The target is a response regulator transcription factor from an unclassified Bradyrhizobium, possibly just one domain of it. Its binding site is a largely nonpolar patch formed by two helices and a loop.

Target sequence: MQACDHIIIVDDDPSILKAVARLLRREGYKPVPFSSVTAFKANAELERAACVILDINLQDGSGIELRQYLNASRADVPVIFITGNEEPAVRQAALNAGCVALVSKPFSASELLVPIKKAVGA

Starting minibinder, 69 residues: MKIFKFKHKGIDSTVAVPDTPDEDNLALVRVTYKGRSWSTFMEGIDPKTITEEEIAKKSIEFLEELENQ

This is the structural model for those sequences.
Amino acid sequence: MQACDHIIIVDDDPSILKAVARLLRREGYKPVPFSSVTAFKANAELERAACVILDINLQDGSGIELRQYLNASRADVPVIFITGNEEPAVRQAALNAGCVALVSKPFSASELLVPIKKAVGA
Amino acid sequence: MKIFKFKHKGIDSTVAVPDTPDEDNLALVRVTYKGRSWSTFMEGIDPKTITEEEIAKKSIEFLEELENQ
């Protein structure tokens, strides 16, 4: 039996993926980065996901659509959205889709780590 | 967020810094130079006290590290 020990990150910005993965490894987590909706759907081991971090705007789709995709198999997984675009309607749609936090870029380390600790350590 | 302006190699550049403090002063910032942007974690970022000169120096150091790769 595999534990839920992965923290999945989906963001099409390579610098975000690198920075967040490094932060998570420093904190003792196992980051699993994906750069697209397609790569995530093809390769993610959802049964091992303790938390999923989703950028809202992706080149090949949206993080909100990915949240809805997760409902088919892992509706229970904690989701954290990250976003650089702050249109109120998009933010409300993310909240309505279900998340433990919505974090705006740029962010301090604690703005991401606090909700991760709550999601994983509960 | 706060946006700071600086010059690197004579080119107008920016760095965006979060407003929310972190107990370890660790922040994801976004540096823009020559129309390209990168996000990176920087240490020593207290958003209430960091000066334009301090964040410019850190941003230039980051850009120089990229140029040496």
């Amino acid at each position: 039996m595999q534990a839920c020990d992965h923290i999945i990150i989906v963001d099409d910005d390579p610098s975000i993926l690198k920075a967040v993965a490094r932060l998570l490894r420093r904190e003792g987590y196992k980051p699993v980065p994906f750069s697209s909706v397609t790569a995530f759907k093809a390769n993610a081991e959802l049964e091992r996901a303790a938390c999923v971090i989703l950028d809202i705007n992706l080149q090949d789709g949206s993080g909100i659509e990915l949240r809805q995709y997760l409902n088919a198999s892992r509706a229970d997984v904690p989701v954290i959205f990250i976003t650089g675009n702050e249109e109120p309607a998009v933010r409300q749609a993310a909240l309505n889709a279900g998340c433990v936090a919505l974090v705006s870029k740029p962010f301090s380390a604690s703005e991401l780590l606090v909700p991760i600790k709550k999601a994983v350590g509960a | 967020m706060k946006i700071f302006k600086f010059k690197h190699k004579g080119i107008d550049s920016t760095v965006a810094v979060p407003d929310t403090p972190d107990e370890d002063n660790l922040a994801l910032v976004r540096v823009t130079y020559k129309g390209r942007s990168w996000s990176t974690f920087m240490e020593g970022i207290d958003p209430k006290t960091i000066t334009e000169e301090e964040i410019a120096k850190k941003s230039i150091e980051f850009l120089e590290e990229l140029e040496n790769q």

The binder's third strand pairs with the target backbone, Leu26 hydrogen-bonding to target Ala109 and Leu28 to target Phe107. On the fourth strand, binder Phe41 rests against target Ala19, Leu23, Phe107 and Ala109, while binder Pro18, in a loop, covers target Pro106 and Phe107. All structures and binding outcomes here are computational estimates, and none has been measured.

## Variant 1: D24N and R30M

Together, D24N and R30M are predicted to be beneficial, and this becomes the working design. On the third strand, binder Arg30 gives up a salt bridge with target Asp13, and Met30 lies against target Lys105 and Pro106. Binder Ala16 also gains contact with Pro106. Nonpolar cover may suit this loop, though position 24, which makes no lasting target contact, could contribute.

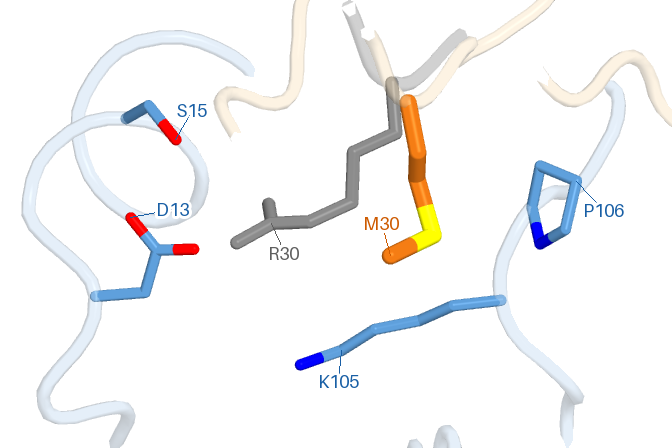
R30M, with the old side chain gray, the new one orange, and target Asp13, Ser15, Lys105 and Pro106 blue. Dashes in these pictures mark polar contacts in a single prediction; the text follows the consensus of the predictions, so the two can differ.

## Variant 2: M1I, P18K and L26M

With M1I, P18K and L26M, the design is far less likely to bind, by the model. No reliable pose emerges, so the new contacts are unknown. Exchanging the binder's compact Pro18 for a flexible, charged lysine beside target Pro106 and Phe107 is one plausible cause.

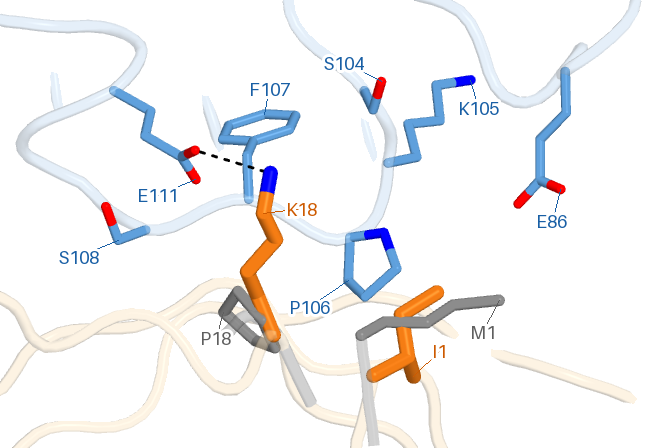
P18K and M1I near target Lys105, Pro106, Phe107 and Ser108.

## Variant 3: V17Q and L28P

The pair V17Q and L28P is predicted to be strongly deleterious, and the binder cannot be placed with confidence. Binder Val17 only grazes target Pro106, but Leu28 pairs with the backbone of target Phe107. Proline lacks an amide hydrogen and fits strands poorly, so it probably disrupts that pairing.

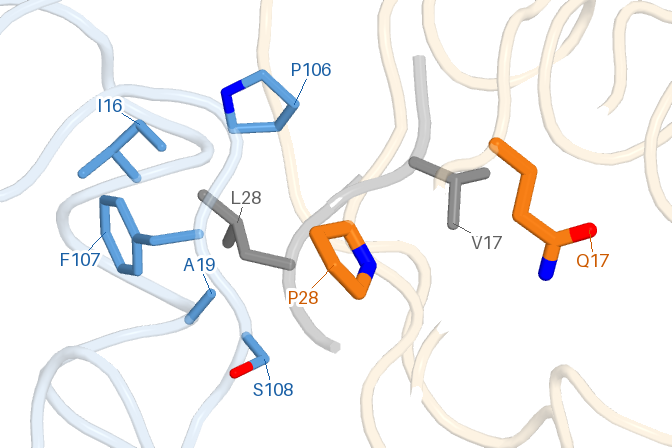
L28P and V17Q with target Ile16, Pro106 and Phe107.

## Variant 4: W38Q and F62Y

W38Q with F62Y makes binding more likely, by the model, and both replacements are kept. On the fourth strand, binder Trp38 leans on target Ser15, which Gln38 hardly reaches. Position 62, in the binder's helix, has no persistent target contact either way. The contacts do not explain the gain.

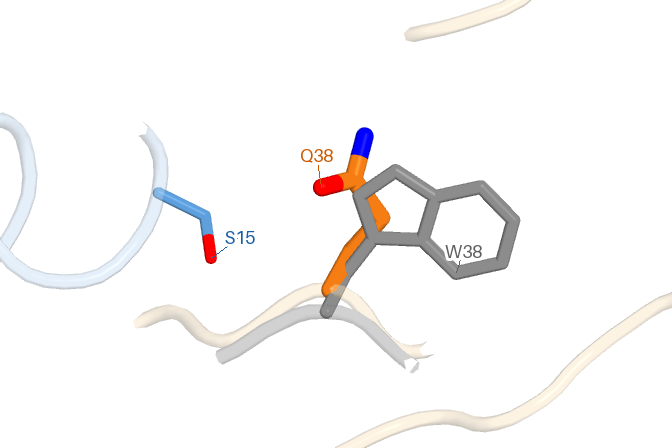
W38Q beside target Ser15.

## Variant 5: V17W, L26R and F41K

Combining V17W, L26R and F41K is predicted to be severely deleterious, leaving no dependable pose. Binder Leu26 and Phe41 both cover nonpolar surface around target Ala109, where burying charges should be costly. The bulky tryptophan on the second strand may add to the trouble.

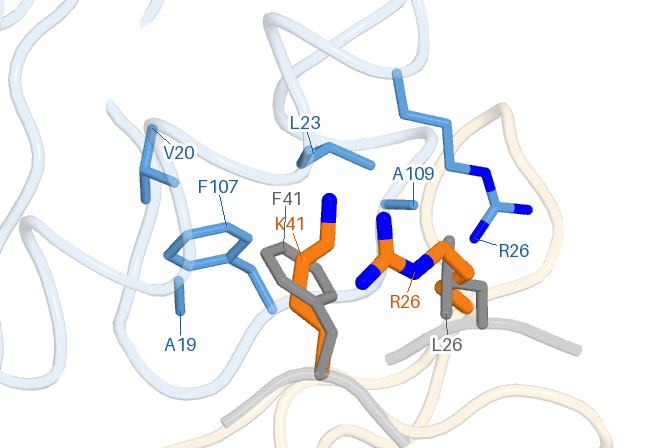
F41K and L26R, laid onto the earlier design's pose, with target Leu23, Arg26, Phe107 and Ala109.

## Variant 6: T20I and D22K

The loop replacements T20I and D22K leave the design much less likely to bind, by the model. Binder Thr20 hydrogen-bonds to target Glu111, and binder Asp22 to the backbone and side chain of target Ser110. Ile20 loses contact, and Lys22 merely brushes target Ser108 and Ser110. Aspartate suits the exposed amides at the start of a helix, which may be why lysine substitutes poorly.

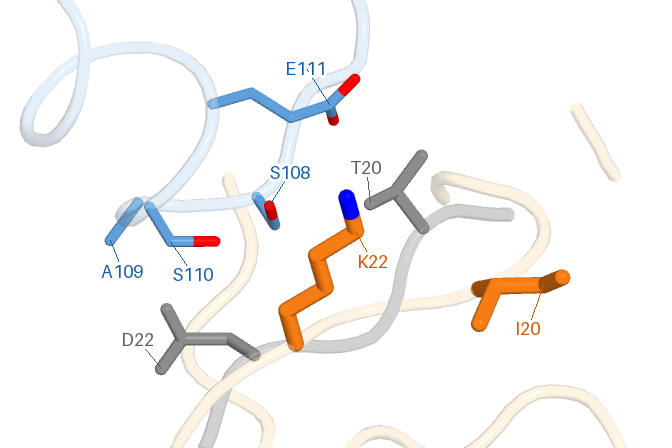
D22K and T20I with target Ser108, Ser110 and Glu111.

## Variant 7: M1P, V17I and K48N

M1P, V17I and K48N are jointly predicted to be beneficial, and all enter the working design. Like their predecessors, binder Pro1 rests on target Pro106, Ile17 skims it, and Asn48 makes no stable contact. Binder Pro18 and Asp22, however, now both reach target Ser108. The loop seems to seat more closely, though no single replacement can be credited.

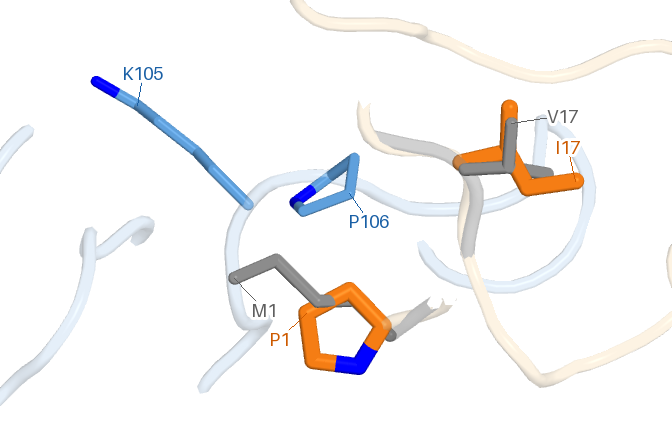
M1P and V17I beside target Lys105 and Pro106.

## Variant 8: A16V and V29I

Adding A16V and V29I is predicted to be deleterious. On the second strand, binder Val16 keeps alanine's contact with target Pro106, while Ile29 on the third loses valine's light touch there. Binder Asp22 also slips off target Ser108. The extra bulk may shift how the sheet sits.

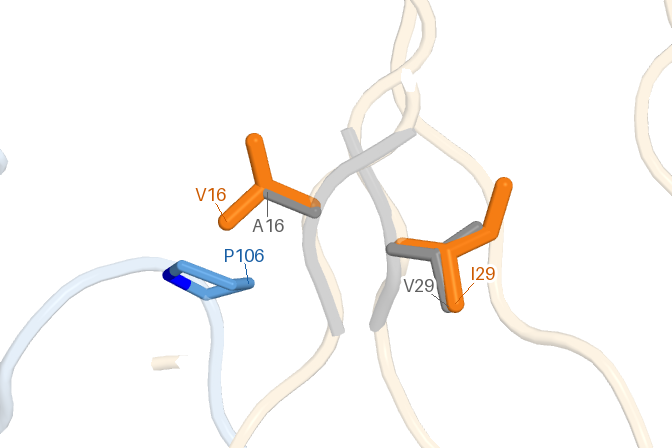
A16V and V29I around target Pro106.

## Variant 9: P1M and T40D

For P1M with T40D, the prediction is neutral, so the working design stands. Either residue at binder position 1 contacts target Pro106. On the fourth strand, Thr40 just reaches target Ala19, whereas Asp40 forms a salt bridge with target Arg22. That bridge may be worth little, or the return to methionine may offset it.

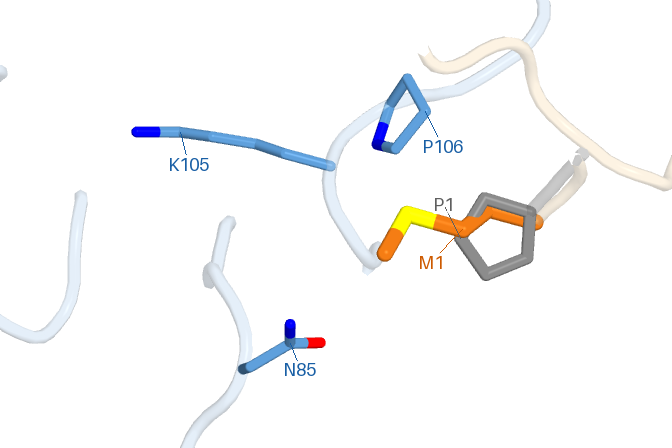
P1M with target Asn85, Lys105 and Pro106.

## Variant 10: L26F and V29W

L26F and V29W make binding far less likely, by the model. Binder Phe26 keeps the backbone bond to target Ala109 and extends to target Leu23 and Arg26, while Trp29 has no consistent partner. Elsewhere, binder Pro18, Thr20 and Phe41 lose packing against target Ser108, Glu111 and Val20, respectively. Two large rings on the pairing strand may lever the interface out of place.

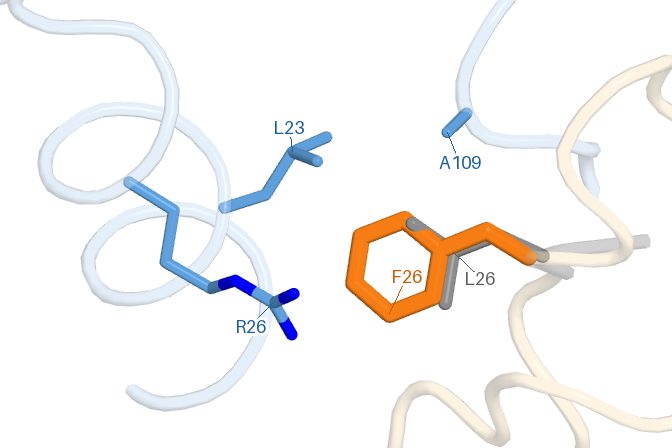
L26F against target Leu23, Arg26 and Ala109.

## Variant 11: I17M and P21N

I17M with P21N is predicted to be neutral and is not carried forward. Binder Met17 still only grazes target Pro106, and Asn21 settles on target Ser108, which Pro21 scarcely meets. Binder Pro18 loses that serine, and Thr20 loses its hydrogen bond and packing with target Glu111. Those contacts therefore appear replaceable, at least here.

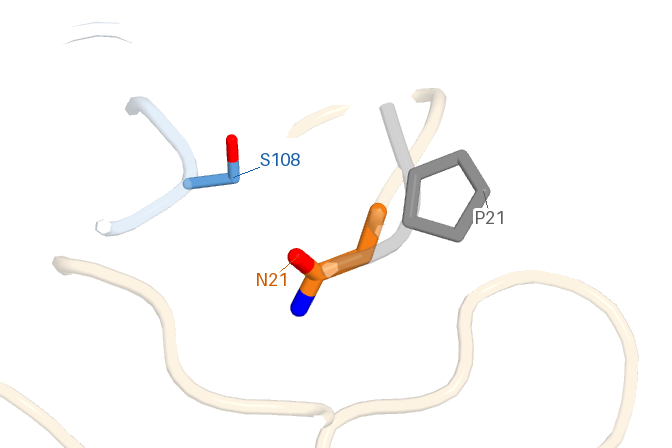
P21N beside target Ser108.

## Variant 12: P18D and A27S

The combination of P18D and A27S is predicted to be strongly deleterious. Binder Asp18 retains target Phe107 and hydrogen-bonds to the Ser108 backbone, but leaves Pro106 and approaches the like charge of Glu111. Binder Thr20 loses that glutamate, while Ser27 stays as marginal as alanine. Repulsion and lost nonpolar packing are a reasonable reading.

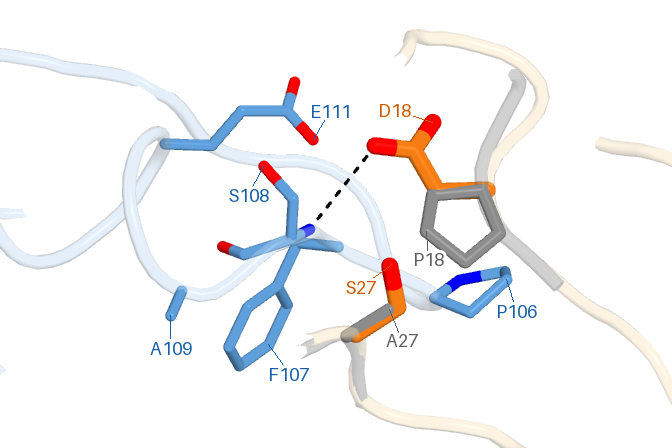
P18D and A27S with target Pro106, Phe107, Ser108 and Glu111.

## Variant 13: P18R and F41I

Carrying P18R and F41I, the design is much less likely to bind, by the model, and has no trustworthy pose. In the working design, Pro18 spans target Pro106 to Ser108, and Phe41 fills the patch of target Ala19, Val20, Leu23, Phe107 and Ala109. A long cation at one and a smaller, branched residue at the other could each spoil the fit.

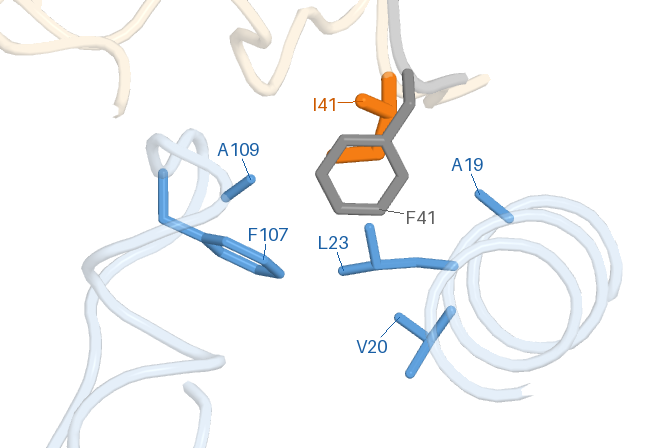
F41I, superposed on the earlier design's pose, with target Ala19, Val20, Leu23, Phe107 and Ala109.

## Variant 14: A27G and F41E

A27G with F41E is predicted to be deleterious. Binder Glu41 still touches target Leu23 and forms a salt bridge with target Arg22, but abandons the rest of the nonpolar patch. Binder Leu26 gains target Leu23 and Arg26, and binder Asp22 loses target Ser108. The new contacts seem to repay the ring only partly, and Gly27, still peripheral, may loosen the binder's strand.

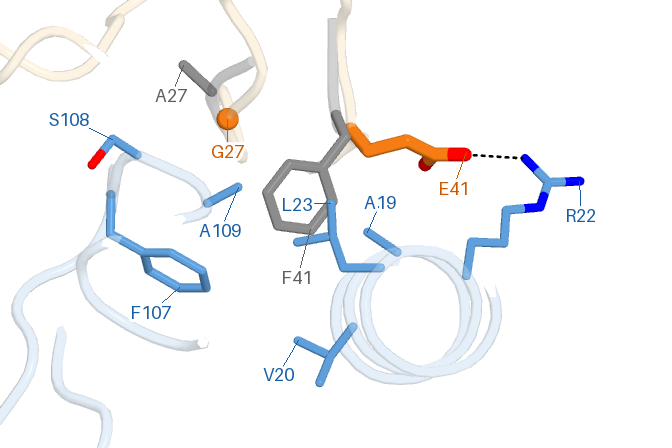
F41E and A27G with target Ala19, Arg22, Leu23 and Phe107.

## Variant 15: P18K and F41M

P18K and F41M together are predicted to be severely deleterious, and no convincing complex results. Methionine keeps binder position 41 nonpolar but lacks the ring that meets target Leu23 and Phe107. Since the variant with glutamate there retains a pose, suspicion falls on binder Lys18, although it is never tested alone.

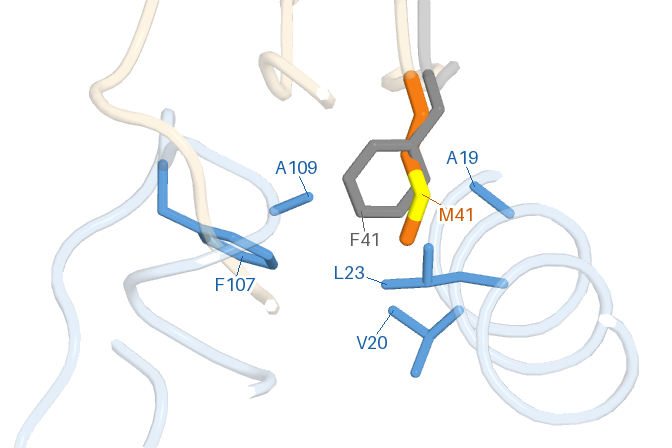
F41M, overlaid on the earlier design's pose, with target Ala19, Val20, Leu23, Phe107 and Ala109.

## Variant 16: P21D and A27Y

With P21D and A27Y, binding becomes less likely, by the model. Binder Tyr27 lies against target Ser108, which alanine only skims, and binder Asp22 gains a hydrogen bond there. Asp21 loses proline's faint contacts, binder Pro18 leaves Ser108, and Thr20 leaves target Glu111. Similar losses are tolerated in variant 11, so they are an incomplete explanation.

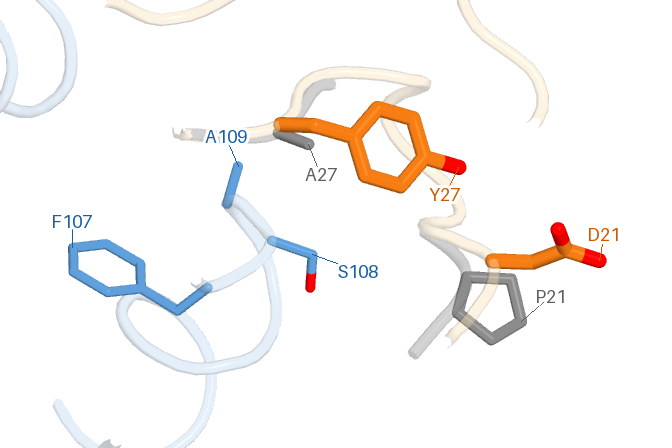
A27Y and P21D near target Phe107, Ser108 and Ala109.

## Variant 17: D22N, L26N and S39L

The set D22N, L26N and S39L is predicted to be strongly deleterious, with no reliable placement. Binder Ser39, on the fourth strand, bonds through its backbone to target Ser15 and sits against target Ile16, where leucine may be too large. The asparagines remove a charge beside target Ser110 and a nonpolar side chain beside target Ala109. Any of these could matter.

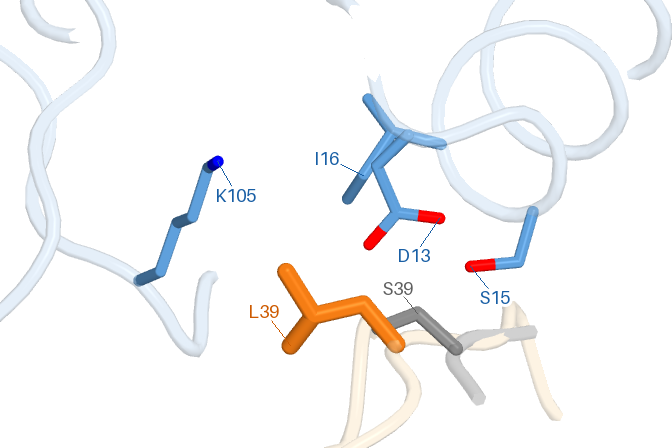
S39L with target Asp13, Ser15, Ile16 and Lys105.

## The final design and what the target favors

The best design is variant 7, which carries M1P, V17I, D24N, R30M, W38Q, K48N and F62Y. By the model it is far more likely to bind than the starting design, and its interface is predicted with confidence.

Final sequence: PKIFKFKHKGIDSTVAIPDTPDENNLALVMVTYKGRSQSTFMEGIDPNTITEEEIAKKSIEYLEELENQ

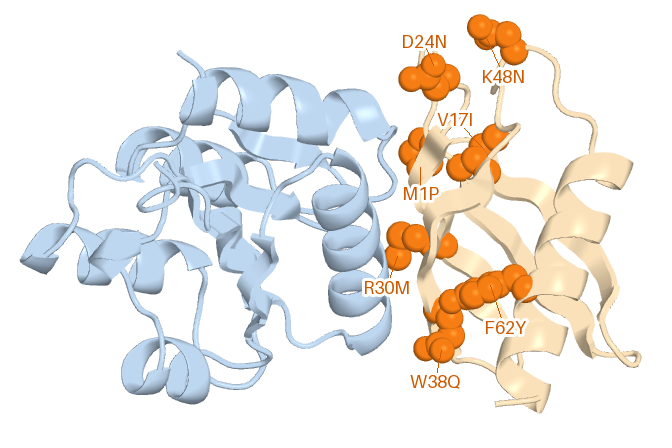
The final complex, with the target pale blue, the binder pale orange, and side chains that differ from the start as orange spheres.

The predictions favor a binder strand that pairs with the backbone of target Phe107 and Ala109, with leucines at binder positions 26 and 28. Beside it, they favor Phe41 in the nonpolar patch between the helices, and nonpolar cover for target Pro106 from binder Pro1, Ala16, Pro18 and Met30.

At the rim, the preferred design is polar. Binder Asp22 bonds to target Ser110, the small Ser39 to target Ser15, and Thr20, apparently more dispensable, to target Glu111. Binder Glu43 forms a salt bridge with target Arg26.

Because replacements always come in groups, the cautions are inferences. The predictions disfavor charge at binder positions 18 and 41, loss of the aspartate at 22, proline or large rings in the pairing strand, and added bulk at 16 or 39. They favor preserving the strand pairing and close nonpolar fit over adding contacts at their expense.